A phenylalanine at the end of a helix offers a broad, nonpolar landmark on the target, a HigA2-like helix-turn-helix domain-containing protein from Glomeromycetes. The binder is a nanobody, and both chains are numbered sequentially, without an antibody numbering scheme. Every structure and outcome here is a prediction, with no affinity measurement behind it.

Target: MEKVIKRMTRPGYRRINQGLLPNATTEEKLKYQLCQNISRHTRENNLAEKELGKKLGIDQVKVEYILFAHINKLILGELVAYVDNLHIPLEIKISSQDGRPETTPHRTH

Starting binder: QVQLQESGGGLVQAGGSLRLSCAASGNIYETFPMGWYRQAPGKEREFVAAINWFGFTSYADSVKGRFTISRDNAKNTVYLQMNSLKPEDTAVYYCASPFGDYWGQGTQVTVSS

Predicted starting complex, target first:
Amino acid sequence: MEKVIKRMTRPGYRRINQGLLPNATTEEKLKYQLCQNISRHTRENNLAEKELGKKLGIDQVKVEYILFAHINKLILGELVAYVDNLHIPLEIKISSQDGRPETTPHRTH
Amino acid sequence: QVQLQESGGGLVQAGGSLRLSCAASGNIYETFPMGWYRQAPGKEREFVAAINWFGFTSYADSVKGRFTISRDNAKNTVYLQMNSLKPEDTAVYYCASPFGDYWGQGTQVTVSS
Repeated sequence: MEKVIKRMTRPGYRRINQGLLPNATTEEKLKYQLCQNISRHTRENNLAEKELGKKLGIDQVKVEYILFAHINKLILGELVAYVDNLHIPLEIKISSQDGRPETTPHRTH
Repeated sequence: QVQLQESGGGLVQAGGSLRLSCAASGNIYETFPMGWYRQAPGKEREFVAAINWFGFTSYADSVKGRFTISRDNAKNTVYLQMNSLKPEDTAVYYCASPFGDYWGQGTQVTVSS
């Protein structure tokens, strides 16, 4: 029991489950949110996992990475492209240090 | 802070069944995927099963058809129904978020011949 627990606390062991919390980077948070939006869309439109893969032109391993938010296996840009492909509404807000939104109208993430 | 508490482990004969539970406390990222991992003495931790908030499931090949993961989102609880247990399923079973550092203390499952 104790030997098993020690192995699970090794630094490399923790990195398998990169924590969105605490200390997730903005990129990690965005990837996570995009994965959840795709998963919600897939369920709400009654798509099978194979149908999602066909729609996005990706294999079932990548589909699993998306549905279970394996964000360390995913690139932010590809997730944005998948969201666009599925026509999922996406709004990204960038705030100033005092919380006011930026006024720049055209940004791609 | 999220805390995870496993329960339901024990000693069972081969061919038997057990149901594990993992109760989560805390209220951050309710849509966070949850999973079960296991570790036998002298072996690396291995993935067993995962379920996301929207009901999609994934299983390790070694447990497909025998184990079923399910989730009660209103109770923040994840379940692992283990049927047709084999001695090689003997391990400490941990509930975890696949992407967080949220781990339970573990529950021992021992399957005797």

That landmark, target F68, meets binder P33, A50, N52 and S58. Nearby, binder F54 and F56 rest against the helical stretch from target S39 to R43. This design is the first baseline, and edits carry forward only when they improve on the baseline.

Trial 1 changes F to Y at position 54, G to N at position 55 and F to Y at position 56. Predicted outcome: a large loss of affinity. In CDR2, F54 lies against target S39, R40 and R43, and F56 against T42, R43, E49 and L67. Added hydroxyls may fit poorly there, but the variant has no reliable pose to show it.

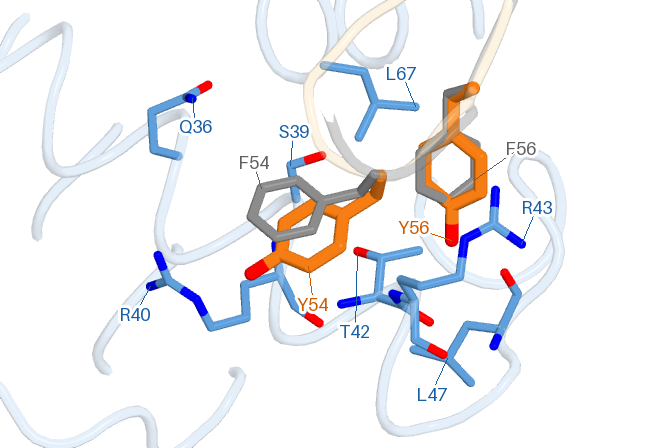
Tyrosines 54 and 56 overlaid on the baseline pose near target S39, R43 and L67, with old side chains gray, new ones orange and the target blue. Throughout, dashed lines are the polar contacts of just the one model drawn; only those that persist from model to model count as bonds in the text.

Trial 2 changes Y to F at position 29 and F to Y at position 56. Predicted binding goes down sharply. CDR1 residue Y29 originally touches target L20, and the new contacts are uncertain. Tyrosine 56 recurs from trial 1, making it a suspect, though it is never tested alone.

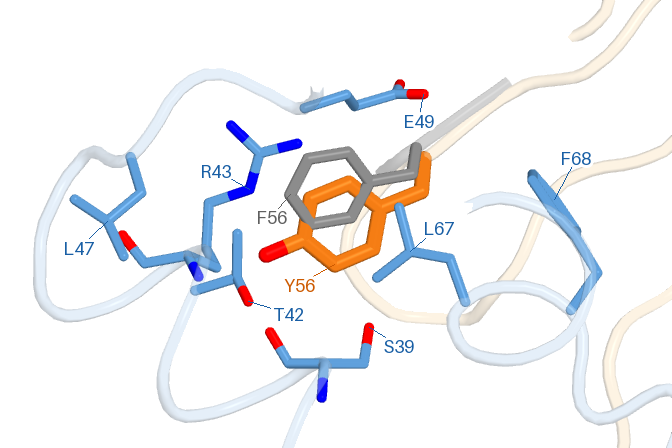
F to Y at position 56, overlaid on the baseline pose near target T42, R43 and L67.

Trial 3, with I to W at position 28, F to G at position 54 and T to M at position 57, yields a much looser predicted binder. I28 has no steady contact, and T57 only grazes the target. Glycine removes the ring covering target R40 and R43, a plausible cost, although no dependable pose emerges.

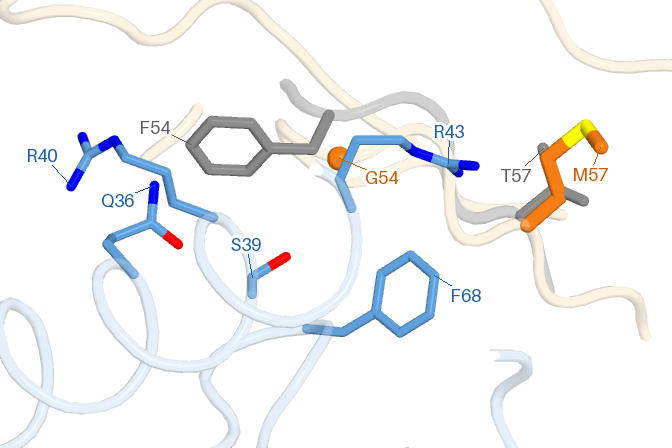
Glycine 54 and methionine 57 overlaid on the baseline pose near target R40, R43 and F68.

Trial 4 changes Y to E at position 29, F to P at position 54 and S to E at position 97. Relative to the baseline, it is expected to bind far worse. Its placement is unresolved. Proline could distort the backbone that hydrogen-bonds to target R43, and glutamate 29 seems a poor partner for target L20.

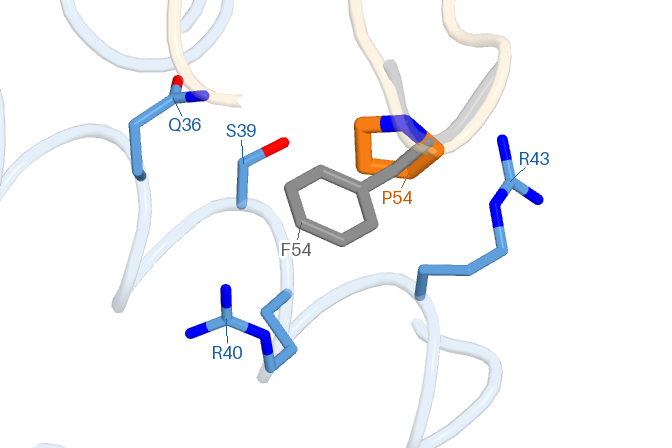
F to P at position 54, overlaid on the baseline pose near target S39, R40 and R43.

Trial 5 changes Y to V at position 29, F to L at position 54 and P to T at position 98. Predicted outcome: a steep loss of affinity, with no trustworthy pose. P98 has no steady contact, while the other edits replace contacting rings with aliphatic groups, so hydrophobicity alone may be insufficient.

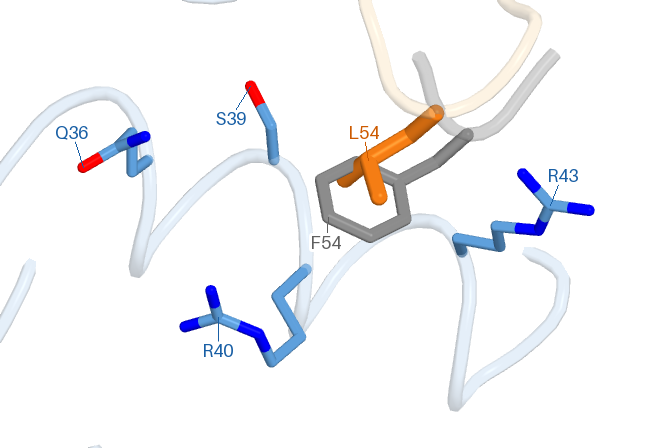
F to L at position 54, beside target S39, R40 and R43.

Trial 6 changes I to K at position 28, F to W at position 54 and F to E at position 56. Computed binding falls a long way. The pose is uncertain, but tryptophan may be too bulky, and glutamate puts a negative charge where F56 meets target E49 and L67.

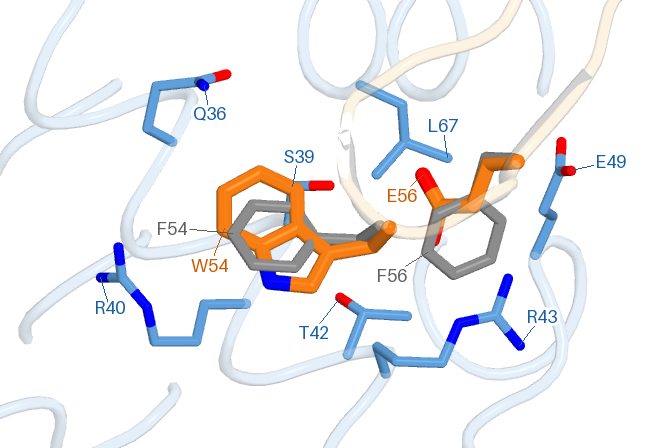
Tryptophan 54 and glutamate 56 overlaid on the baseline pose near target R43, E49 and L67.

Trial 7, with A to V at position 50 and I to R at position 51, gives a far looser binder in the prediction. A50 sits against target F68, which I51 just brushes. Larger side chains may crowd that ring or disturb CDR2, though no reliable pose confirms either.

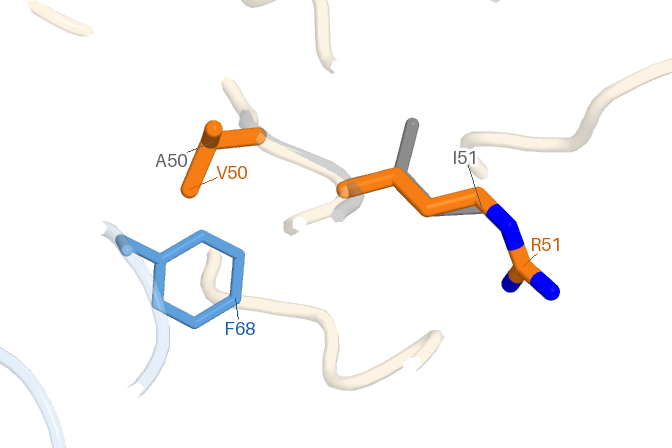
Valine 50 and arginine 51 overlaid on the baseline pose near target F68.

Trial 8 changes S to K at position 58 and P to G at position 98. It is predicted to bind better and becomes the baseline. S58 hydrogen-bonds to target E64 and touches F68. In a shifted pose, lysine lies along both, forms a salt bridge with E64 and hydrogen-bonds to H70. Its reach and charge plausibly help, although glycine 98, without steady contacts, could contribute through loop flexibility.

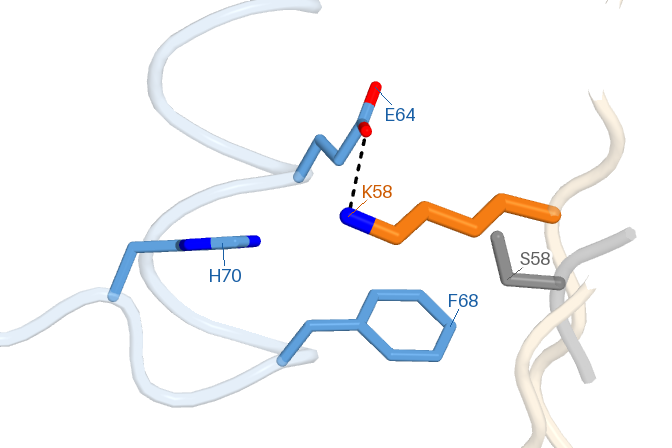
S to K at position 58, beside target E64, F68 and H70.

Trial 9 changes N to S at position 27 and D to Q at position 101. Predicted outcome: a large loss of affinity. Position 27 stays out of steady contact, while glutamine 101 only skims target L21, where aspartate had packed. As the pose shifts, binder F32 loses target Y32 and binder F54 gains Q36. These changes hardly explain so large a drop.

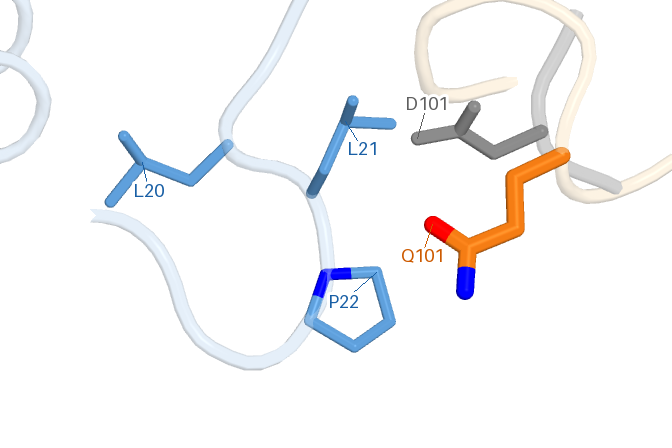
D to Q at position 101 near target L20, L21 and P22, with the old binder overlaid on the new pose.

Trial 10 changes E to L at position 30 and P to V at position 33. Predicted binding goes up, and both edits are kept. Leucine grazes target Y32, where glutamate had no steady contact, and valine preserves proline's contact with target F68. The pose shifts: binder Y29 gains a hydrogen bond to target Q33 and binder F32 reaches C35, while binder N52 leaves F68. The benefit may come from resettling CDR1.

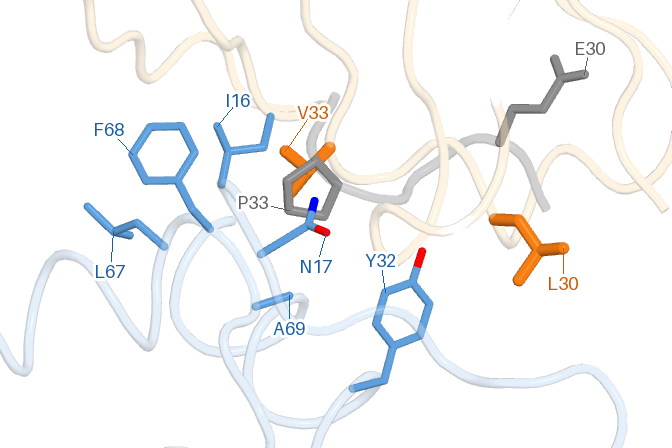
Leucine 30 and valine 33, with target Y32, F68 and A69.

Trial 11, with F to S at position 32 and G to W at position 35, produces a much weaker modelled binder. F32 spans target Y32, C35, Q36, S39 and A69, whereas serine keeps only Y32 and Q36, hydrogen-bonding to the latter. Tryptophan reaches target F68 and H70, but the shifted pose separates binder Y37 from I16 and breaks binder D101's salt bridge with R15. The new contacts apparently cannot compensate.

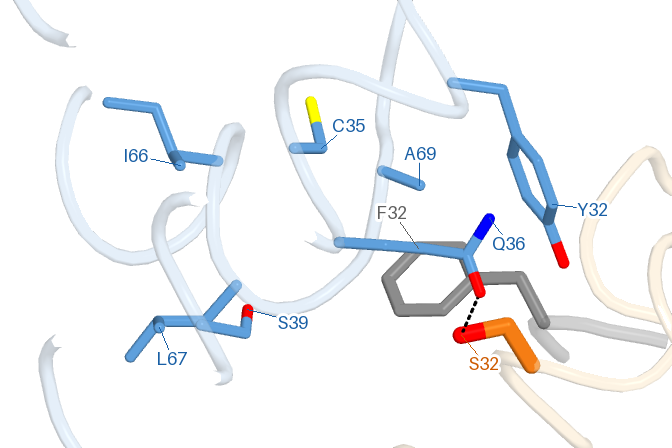
F to S at position 32, beside target Y32, C35 and Q36.

Trial 12 changes N to D at position 52 and F to E at position 99. It is expected to bind far worse than the baseline, and its pose is unclear. N52 hydrogen-bonds to target S39 and the L67 backbone, and aspartate lacks its donor group. Glutamate also introduces charge where F99 covers target L20 and Y32.

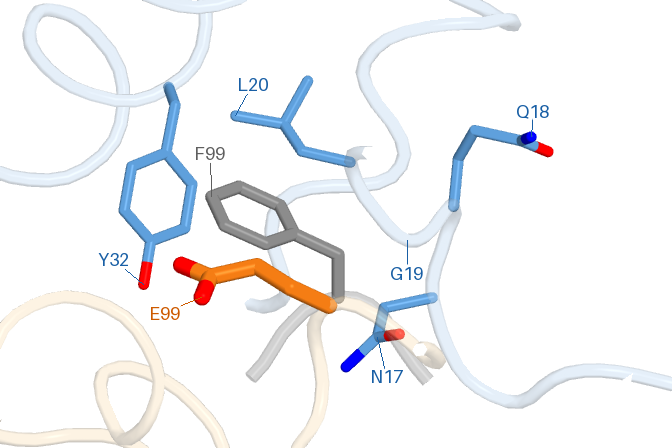
F to E at position 99, overlaid on the baseline pose near target L20 and Y32.

Trial 13 changes Y to F at position 29 and K to L at position 58. Predicted outcome: a loss of affinity. Phenylalanine gives up Y29's contacts with target Y32 and Q33, and binder F32 loses C35. Leucine still touches target E64 and F68 but forfeits the salt bridge and the H70 hydrogen bond. Polar groups seem to matter at one or both positions.

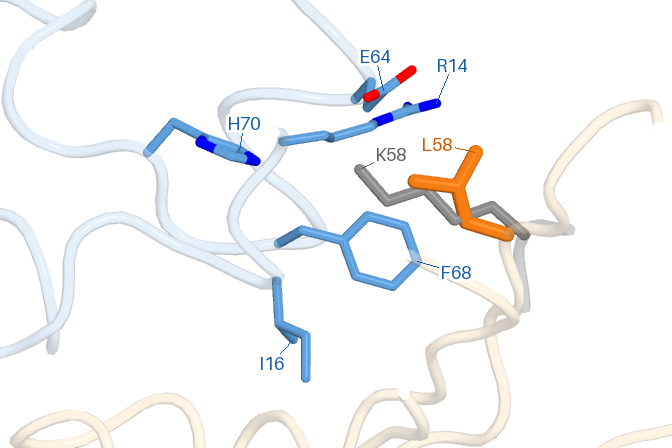
K to L at position 58, beside target E64, F68 and H70.

Trial 14 changes L to F at position 30, F to G at position 99 and D to A at position 101. Computed binding rises, making this the baseline. In a shifted pose, F30 settles on target L20 and P22. G99 trades packing on L20 and Y32 for a backbone hydrogen bond with target I16, and A101 trades the R15 salt bridge for contact with P22. Binder Y29 loses its Q33 bond but gains L20, and binder V33 and Y37 engage Q18. Smaller CDR3 side chains may let the target's loop approach more closely.

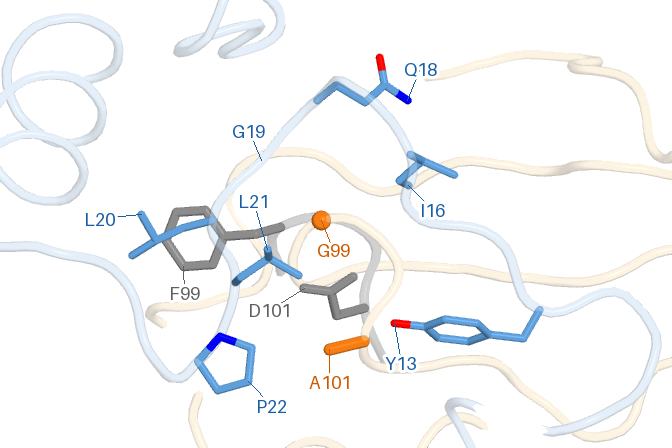
Glycine 99 and alanine 101, beside target I16, L20 and P22.

Trial 15, with G to D at position 55 and K to R at position 58, yields a far looser predicted binder. Aspartate loses glycine's glancing contact with target R43. The binder adopts a different pose, with arginine leaving lysine's partners for target L21, P22, N23 and a salt bridge with E28. Keeping the positive charge does not secure the site here, though either edit could be responsible.

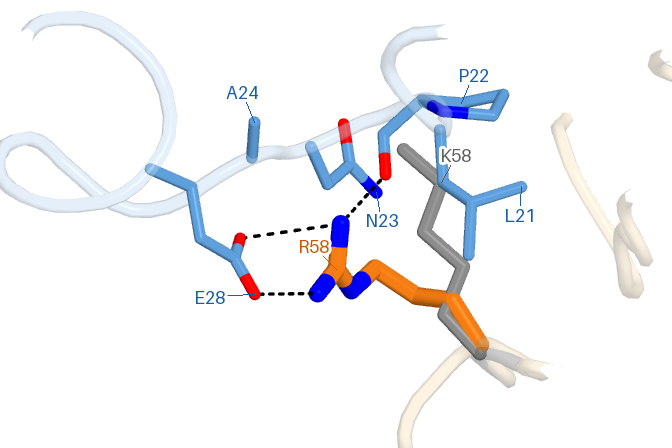
K to R at position 58 near target P22, N23 and E28, with the old binder overlaid on the new pose.

Trial 16 changes F to Y at position 54 and G to S at position 98. Relative to the baseline, it is predicted to bind far worse, without a credible pose. A hydroxyl may disturb F54's fit against target R40 and R43, or serine may crowd the place where G98 skims L20, L21 and P22.

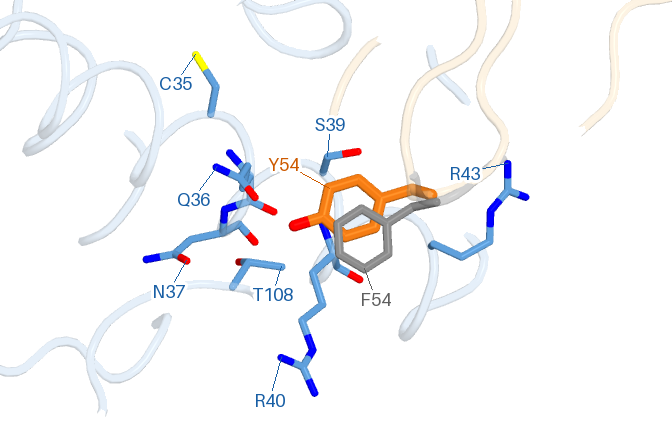
F to Y at position 54, overlaid on the baseline pose near target S39, R40 and R43.

The best design is that of trial 14, carrying F30, V33, K58, G98, G99 and A101. It is predicted to bind far better than the start, with a confidently modelled interface.

Final binder: QVQLQESGGGLVQAGGSLRLSCAASGNIYFTFVMGWYRQAPGKEREFVAAINWFGFTKYADSVKGRFTISRDNAKNTVYLQMNSLKPEDTAVYYCASGGGAYWGQGTQVTVSS

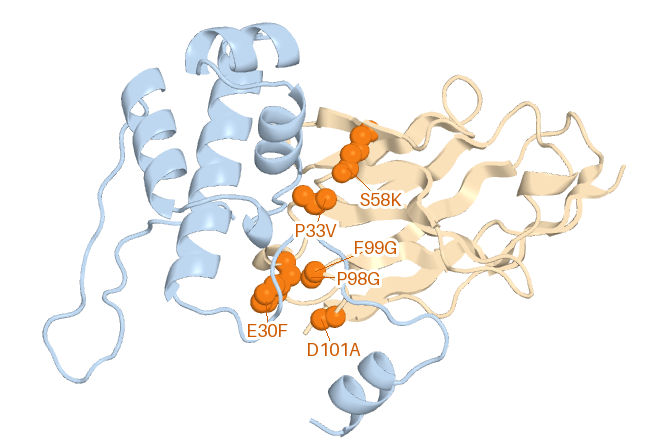
The final complex, with the target pale blue, the binder pale orange and side chains that differ from the start as orange spheres.

For this target, the predictions favor aromatic cover of the helices: binder Y29 and F32 around target Y32, and binder F54 and F56 around R43, with N52 supplying hydrogen bonds. Target F68 appears to suit compact neighbors at binder positions 33 and 50, plus a lysine at 58 that reaches E64 and H70. The target loop from I16 to P22 favors a ring at binder position 30, small residues at 98, 99 and 101, and support from framework Y37 and W103.

The predictions discourage replacing F32, F54, F56 or K58, enlarging positions 35 and 50, or putting acids at 52 and 99. Because every trial combines edits, these preferences are inferences from combinations, and no single substitution has a proven effect.